# Side-chain replacements in a minibinder against a Ner DNA-binding domain

The surface covered by the binder was a patch of short helices and connecting loops, where serines and a threonine lay among small hydrophobic side chains, a tryptophan and several arginines. It belonged to a Ner winged helix-turn-helix DNA-binding domain-containing protein from Enterobacterales. The binder was a helical miniprotein of 71 residues.

Target sequence: MLEYRSQGRGRPSHYDWHQADIIAALRKRGTTLAAVSREAGLSSSTLANTLSRPWPKGEWIIANYLEIHPSEIWPSRYFDQRGQLIERKVRDKS

Starting binder sequence: PLIPIPLTPEEAERVADSMTAEDEDLLAQVAGLMPGDGVDFDDDDEERRYMTEAVSYFLPAREAQRRAAQQ

The predicted pose of the binder on its target:
């Protein structure tokens, strides 16, 4: 049984998206990072922090708009070196 | 070192609403360089002040990029 050695785990599918590609993906869907930020109840500029630093709440907001799991956008934030999915806790305010 | 342009929160929101994709890319870079923990806000006024400051640095950074692109 040799299946996974030949699966062609494409390295491009295992790297974080470039920041510009995330911004472009939202715009291709007819929105902007600022609009998504406002619809989530944040200041227009706040979601930009997600692009430059880890922030699970912001990551899920963006990923939901793109209709994919955030680990597809930021594998380095969601998988460790061993390939295990890291559980990311969204901070609850209450 | 950039010198921030003083902005009201209202002015900062208007700038953010008009950003192009390149503008948003630059804003994210600028925000990543700002000191302190800027993403877990407990206070709406703190969020507004932090993001107003981020935009205040973004504007001169964008102007500098635009001038460098004109030869």
């Amino acid at each position: 049984m040799l299946e996974y050695r030949s699966q062609g785990r494409g390295r491009p599918s295992h790297y974080d998206w470039h920041q510009a590609d995330i911004i472009a993906a939202l715009r291709k869907r007819g929105t902007t990072l600022a609009a998504v930020s406002r619809e989530a109840g944040l200041s227009s500029s706040t979601l930009a922090n997600t692009l430059s630093r880890p922030w699970p709440k912001g990551e899920w907001i963006i990923a939901n708009y793109l209709e994919i799991h955030p680990s597809e956008i930021w594998p380095s934030r969601y998988f460790d070196q061993r390939g295990q999915l890291i559980e990311r806790k969204v901070r609850d305010k209450s | 070192p950039l010198i921030p342009i003083p902005l009201t929160p209202e002015e900062a929101e208007r700038v953010a609403d008009s950003m192009t994709a390149e503008d948003e890319d630059l804003l994210a870079q600028v925000a990543g360089l700002m000191p302190g923990d800027g993403v877990d806000f407990d206070d709406d006024d703190e969020e507004r002040r932090y993001m107003t400051e981020a935009v205040s640095y973004f504007l001169p950074a964008r102007e500098a990029q635009r001038r460098a692109a004109q030869q």

All structures, and the effect of every replacement, came from computational prediction rather than measurement. Each candidate was made from the working design, the best sequence up to that point, and compared with it.

## The first helix and the long loop

The first candidate carried E13D, in the binder's first helix, where Glu13 had hydrogen-bonded to both the backbone and the side chain of target Ser44. Introduced into the starting design, the replacement produced a large gain in predicted binding and was carried forward.

Asp13 kept the backbone hydrogen bond and rested against Ser44. Elsewhere, binder Ala16 reached target Ser45, and in the long loop between the second and third helices, Phe41 took over from Val39 against target Asn49 and Trp55. Binder Asp40 lost a backbone hydrogen bond to target Arg91. The binder may have settled differently as a whole, since the local contacts did not explain so large a gain.

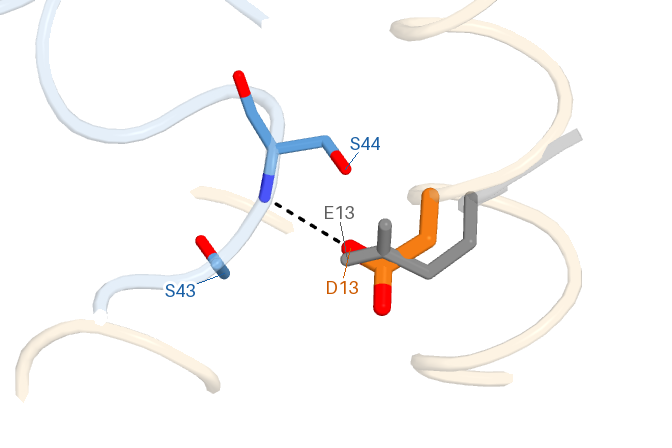
E13D beside target Ser43 and Ser44, with the old side chain in gray, the new one in orange and target residues in blue. Here and below, any dashes link polar atoms that lie close in one sampled model; the text follows the consensus of the predictions, so the two can differ.

F41R placed a positive charge in the long loop, where the Phe41 ring had lain against target Asn49, Arg53 and Trp55. Predicted binding after this replacement was essentially unchanged, and Phe41 stayed. Arg41 still touched Arg53 and Trp55, though it brought like charges together. Binder Tyr50 gained contact with target Asn49 while some other contacts lapsed, so gains and losses may have balanced.

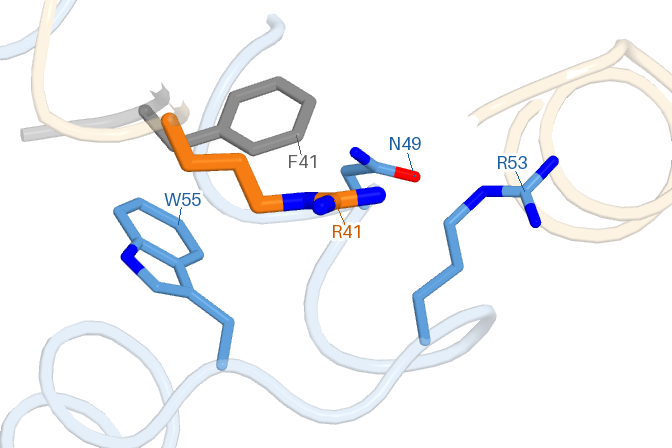
F41R with target Asn49, Arg53 and Trp55.

## The second helix and its neighbours

Next came E24A, in the second helix. Binder Glu24 had formed a salt bridge with target Arg27, hydrogen-bonded to the backbone of Leu33 and leaned on Ile23 and Leu33. The replacement badly hurt predicted binding and was set aside. The candidate could not be placed reliably on the target, plausibly because a methyl group supplies neither the charge nor the hydrogen-bond acceptors of glutamate.

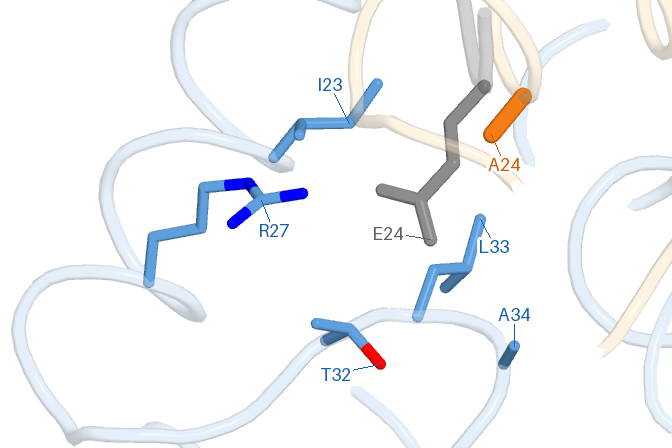
E24A with target Ile23, Arg27, Thr32, Leu33 and Ala34.

F41L exchanged the binder ring that met target Asn49, Arg53 and Trp55 for a smaller aliphatic group. The modelled interaction with the target was largely unaffected, and the working design stood. Leu41 retained contact with Asn49 and Trp55, suggesting that this position did not need an aromatic ring.

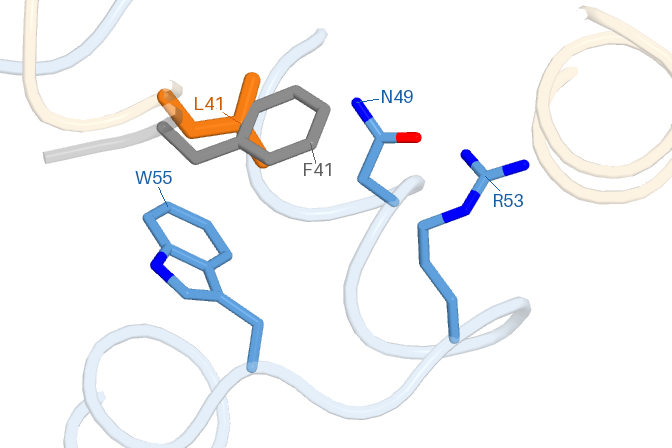
F41L with target Asn49, Arg53 and Trp55.

F41I put a side chain that branches near the backbone in place of the same ring, beside target Asn49, Arg53 and Trp55. It was classed as neutral for predicted affinity and was not retained. Ile41 touched only Trp55, and binder Asp17 no longer packed against target Arg38. The ring's wider contacts apparently contributed little.

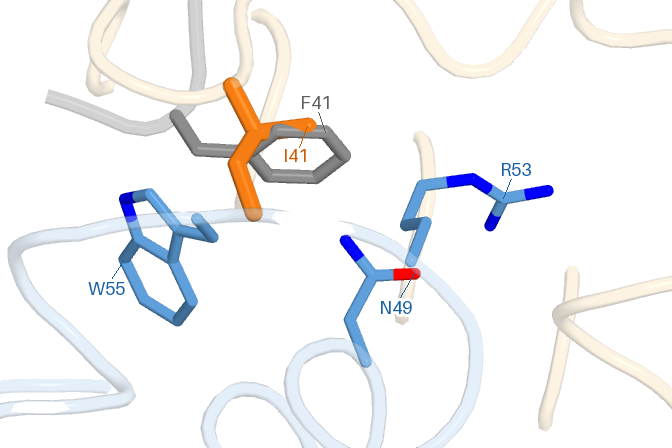
F41I with target Asn49, Arg53 and Trp55.

D25N removed a charge from the second helix, where Asp25 had touched target Gln19 and hydrogen-bonded to it through both backbone and side chain. In this binder, the replacement did not appreciably alter computed binding, so Asp25 remained. Asn25 reproduced those contacts, as an amide of similar shape could be expected to do with an uncharged partner.

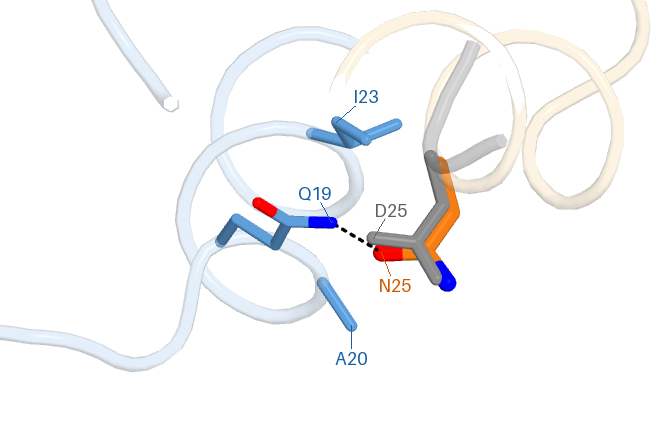
D25N with target Gln19, Ala20 and Ile23.

E24R reversed the charge of the binder glutamate that paired with target Arg27 and contacted Ile23 and Leu33. Introduced into the working design, it produced a large loss in predicted binding and was dropped. No dependable bound arrangement emerged. Arginine would probably repel Arg27, and it could not take over as an acceptor for the Leu33 backbone.

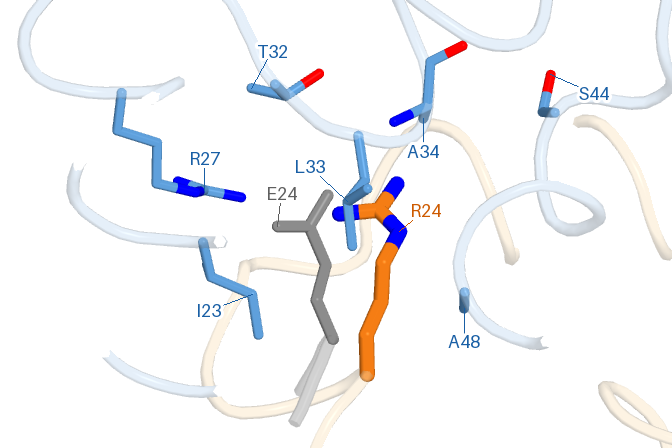
E24R laid onto the working design's pose, with target Ile23, Arg27, Thr32, Leu33, Ala34, Ser44 and Ala48.

M34W enlarged a residue in the binder's long loop, where Met34 had made a backbone hydrogen bond to target Arg53. Computed binding afterwards was about the same, and methionine was kept. Trp34 made the same bond and added no contact. Because the interaction ran through the main chain, the side chain probably mattered little.

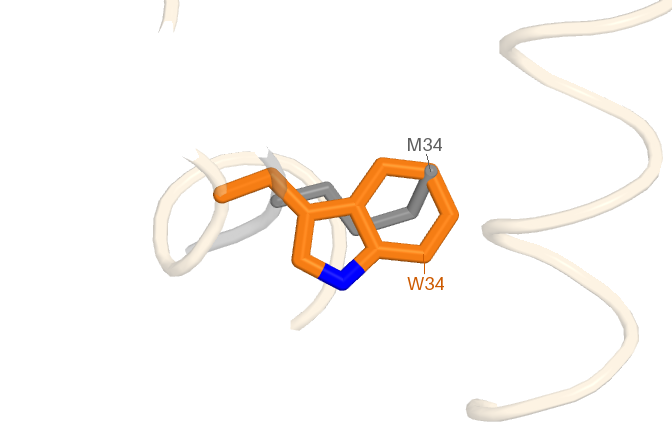
M34W, with no target residue near enough to be drawn.

The next candidate concerned A16F, in the first helix, where the Ala16 methyl group had sat against target Ser44 and Ser45. It hurt predicted binding and was not adopted. Phe16 kept those neighbours and also reached target Leu33, Ala34 and Ala48. However, binder Glu24 lost its hydrogen bond to the Leu33 backbone, and binder Asp17 and Leu27 lost packing against target Arg38 and Ser45, respectively. The ring seemed to win its own contacts by displacing more useful ones.

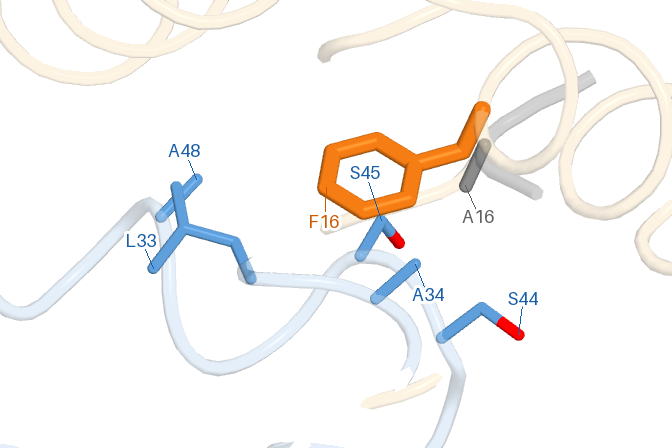
A16F with target Leu33, Ala34, Ser44, Ser45 and Ala48.

E24V substituted a branched hydrophobic group for the binder glutamate that engaged target Ile23, Arg27 and Leu33. The predicted interaction suffered severely, and Glu24 stayed. The modelled complex was too uncertain for its contacts to be read. Together with alanine and arginine, valine pointed to the carboxylate as the likely requirement, one that hydrophobic packing could not replace.

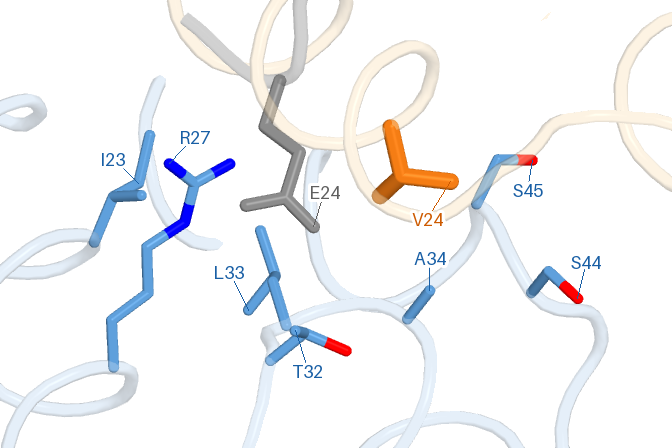
E24V with target Ile23, Arg27, Thr32, Leu33, Ala34, Ser44 and Ser45.

A28F added a ring to the second helix, where Ala28 had nestled against target Leu51 and made a backbone hydrogen bond to Ser52. The prediction marked it as strongly affinity-reducing, and it was discarded. The binder found no well-defined position on the target. The helix probably approached too closely here to leave room for phenylalanine.

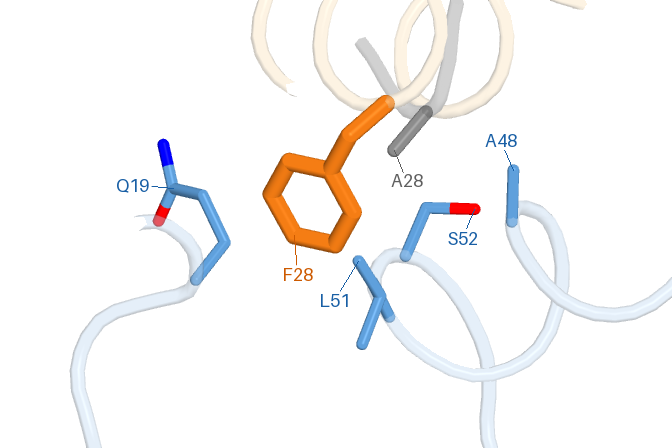
A28F with target Gln19, Ala48, Leu51 and Ser52.

A16Y placed a phenol where binder Ala16 had met target Ser44 and Ser45. In this binder, it sharply reduced predicted binding, and alanine was retained. There was no trustworthy complex to inspect. Crowding would fit both aromatic replacements at this position, although the contacts could not show why tyrosine fared worse than phenylalanine.

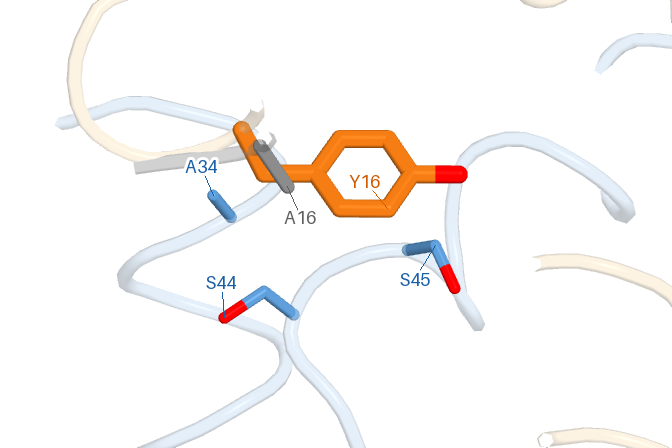
A16Y with target Ala34, Ser44 and Ser45.

## The long loop and the third helix

G36A added a methyl group to the long loop, where Gly36 had only grazed target Arg53. Introduced into the working design, it produced a gain in predicted binding and was kept alongside E13D. Ala36 packed against Arg53, while binder Asp17 lost packing with target Arg38 and binder Glu47 lost a hydrogen bond to target Ser43. The new contact may have helped, as may the lower flexibility of alanine, which can steady a loop.

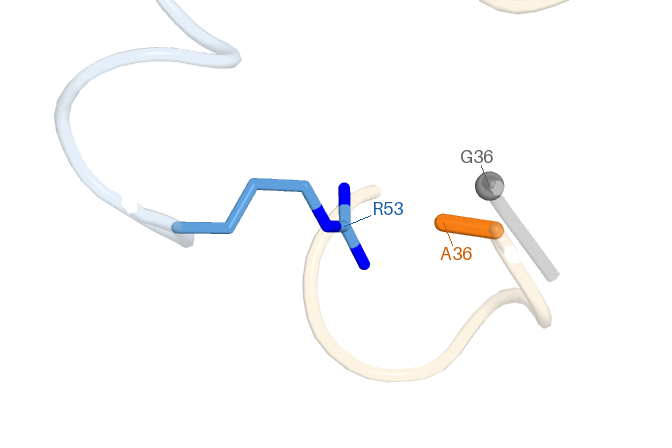
G36A with target Arg53.

E47H changed the third helix, where Glu47 had touched and hydrogen-bonded to target Thr46. Predicted binding after the replacement was greatly improved, and the working design became E13D+G36A+E47H.

His47 lay against target Thr46, Asn49 and Trp55 and hydrogen-bonded to Asn49, while binder Asp44 gained a salt bridge with target Lys57. A compact polar ring plausibly suited this partly polar, partly aromatic site better than a carboxylate. Binder Glu24 lost a hydrogen bond to the backbone of target Ala34, and binder Leu27 and Ala36 drew away from target Ser45 and Arg53, respectively. Any lasting benefit of Ala36 therefore seemed not to depend on that packing.

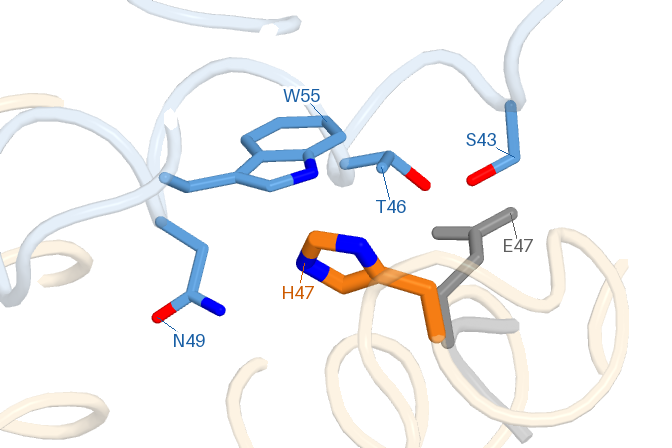
E47H with target Ser43, Thr46, Asn49 and Trp55.

## Around the target's serine-rich turn

Next was D13Q, a neutral amide in place of the binder aspartate that touched target Ser44 and bonded to its backbone. It made little difference to predicted binding, and Asp13 stayed. Gln13 kept those contacts and also bonded to the Ser44 side chain. Other additions included a salt bridge between binder Asp40 and target Arg91, yet they brought no net benefit. Since glutamine is as long as glutamate, shortening alone was an unlikely explanation for the effect of E13D.

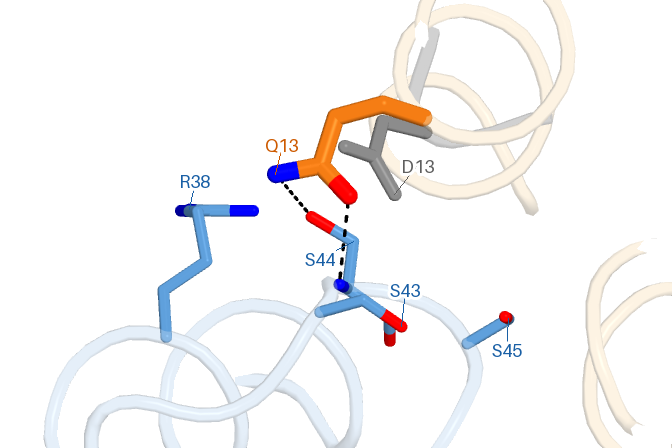
D13Q with target Arg38, Ser43, Ser44 and Ser45.

V55L lengthened a side chain in the third helix, where Val55 had scarcely reached target Ser45. The computed interaction was essentially unaffected, and the replacement was not kept. Leu55 closed the gap to Ser45, but a hydrophobic contact with a small polar residue probably offered little.

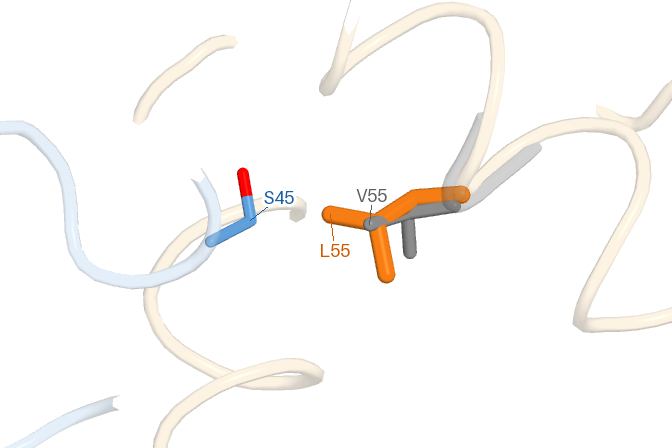
V55L with target Ser45.

R48I removed a positive charge from the third helix, where Arg48 had rested on target Ser43. It registered as neutral for predicted affinity, leaving the working design as it was. Ile48 touched target Ser43 and Thr46. Binder Leu27 and Asp44 gained packing with target Ser45 and Leu42, respectively, while binder Asp42 lost its hydrogen bond to target Trp55. The arginine's charge appeared dispensable.

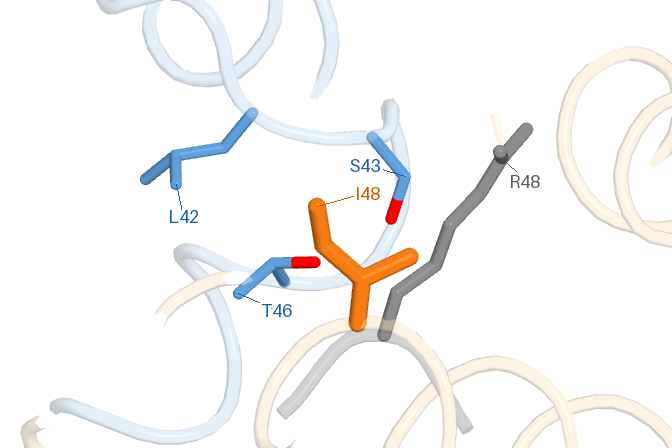
R48I with target Leu42, Ser43 and Thr46.

D13I put a hydrocarbon side chain where binder Asp13 had hydrogen-bonded to the backbone of target Ser44. In this binder, it did not noticeably alter predicted binding, and aspartate remained. Ile13 merely brushed target Ser43 and Ser44, and binder Asp44 came near the like-charged target Asp92. The hydrogen bond thus seemed unnecessary at this stage. E13D may have helped mainly by removing glutamate, or the later replacements may have made the position less important.

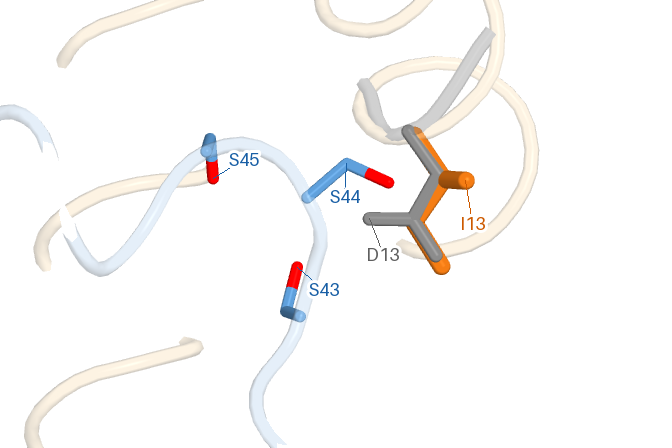
D13I with target Ser43, Ser44 and Ser45.

H47N substituted a small amide for the binder histidine that contacted target Thr46, Asn49 and Trp55. Introduced into the working design, it produced no net change in predicted binding, and His47 was kept. Asn47 preserved the hydrogen bond to Asn49 and the packing with Thr46 and Trp55, with some rearrangement of nearby contacts. These shared features probably mattered more than the ring itself.

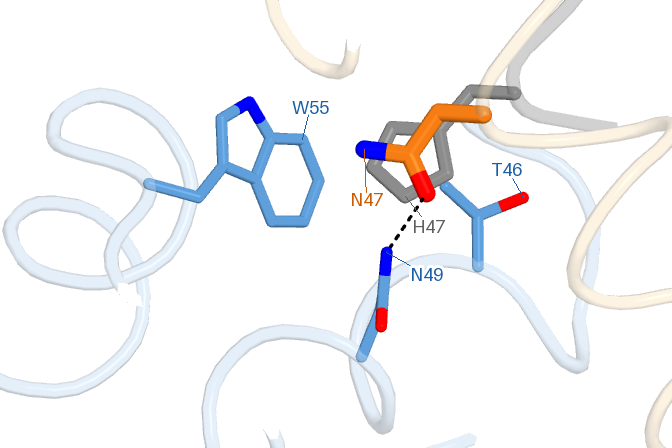
H47N with target Thr46, Asn49 and Trp55.

## The whole interface

The best design overall was E13D+G36A+E47H. Its predicted binding was far better than that of the starting design, and its interface was modelled with confidence.

Final binder sequence: PLIPIPLTPEEADRVADSMTAEDEDLLAQVAGLMPADGVDFDDDDEHRRYMTEAVSYFLPAREAQRRAAQQ

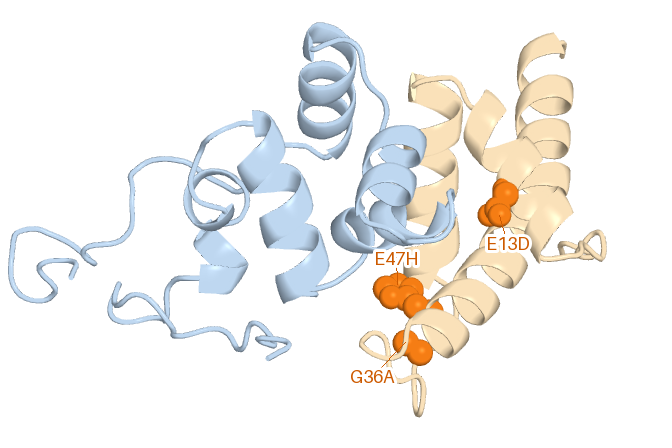
The final complex, with the target in pale blue, the binder in pale orange and the side chains of E13D+G36A+E47H as orange spheres.

The predictions favored a binder anchored by glutamate at position 24, paired with target Arg27 and the Leu33 backbone. They favored small side chains at binder positions 16 and 28, where alanines fitted against the target's Ser44 and Ser45 and its Leu51, respectively. At binder position 47, they preferred a compact polar residue, histidine or asparagine, able to bond to target Asn49 while touching Thr46 and Trp55. Alanine outperformed glycine at binder position 36. Aspartate outperformed glutamate at position 13, although glutamine and isoleucine later served about as well.

Binder positions 25, 34, 41, 48 and 55 tolerated the replacements tried without benefiting from them. The changes to avoid, according to the predictions, were removing the carboxylate at position 24 and placing aromatic bulk at positions 16 or 28, even where a ring touched more of the target.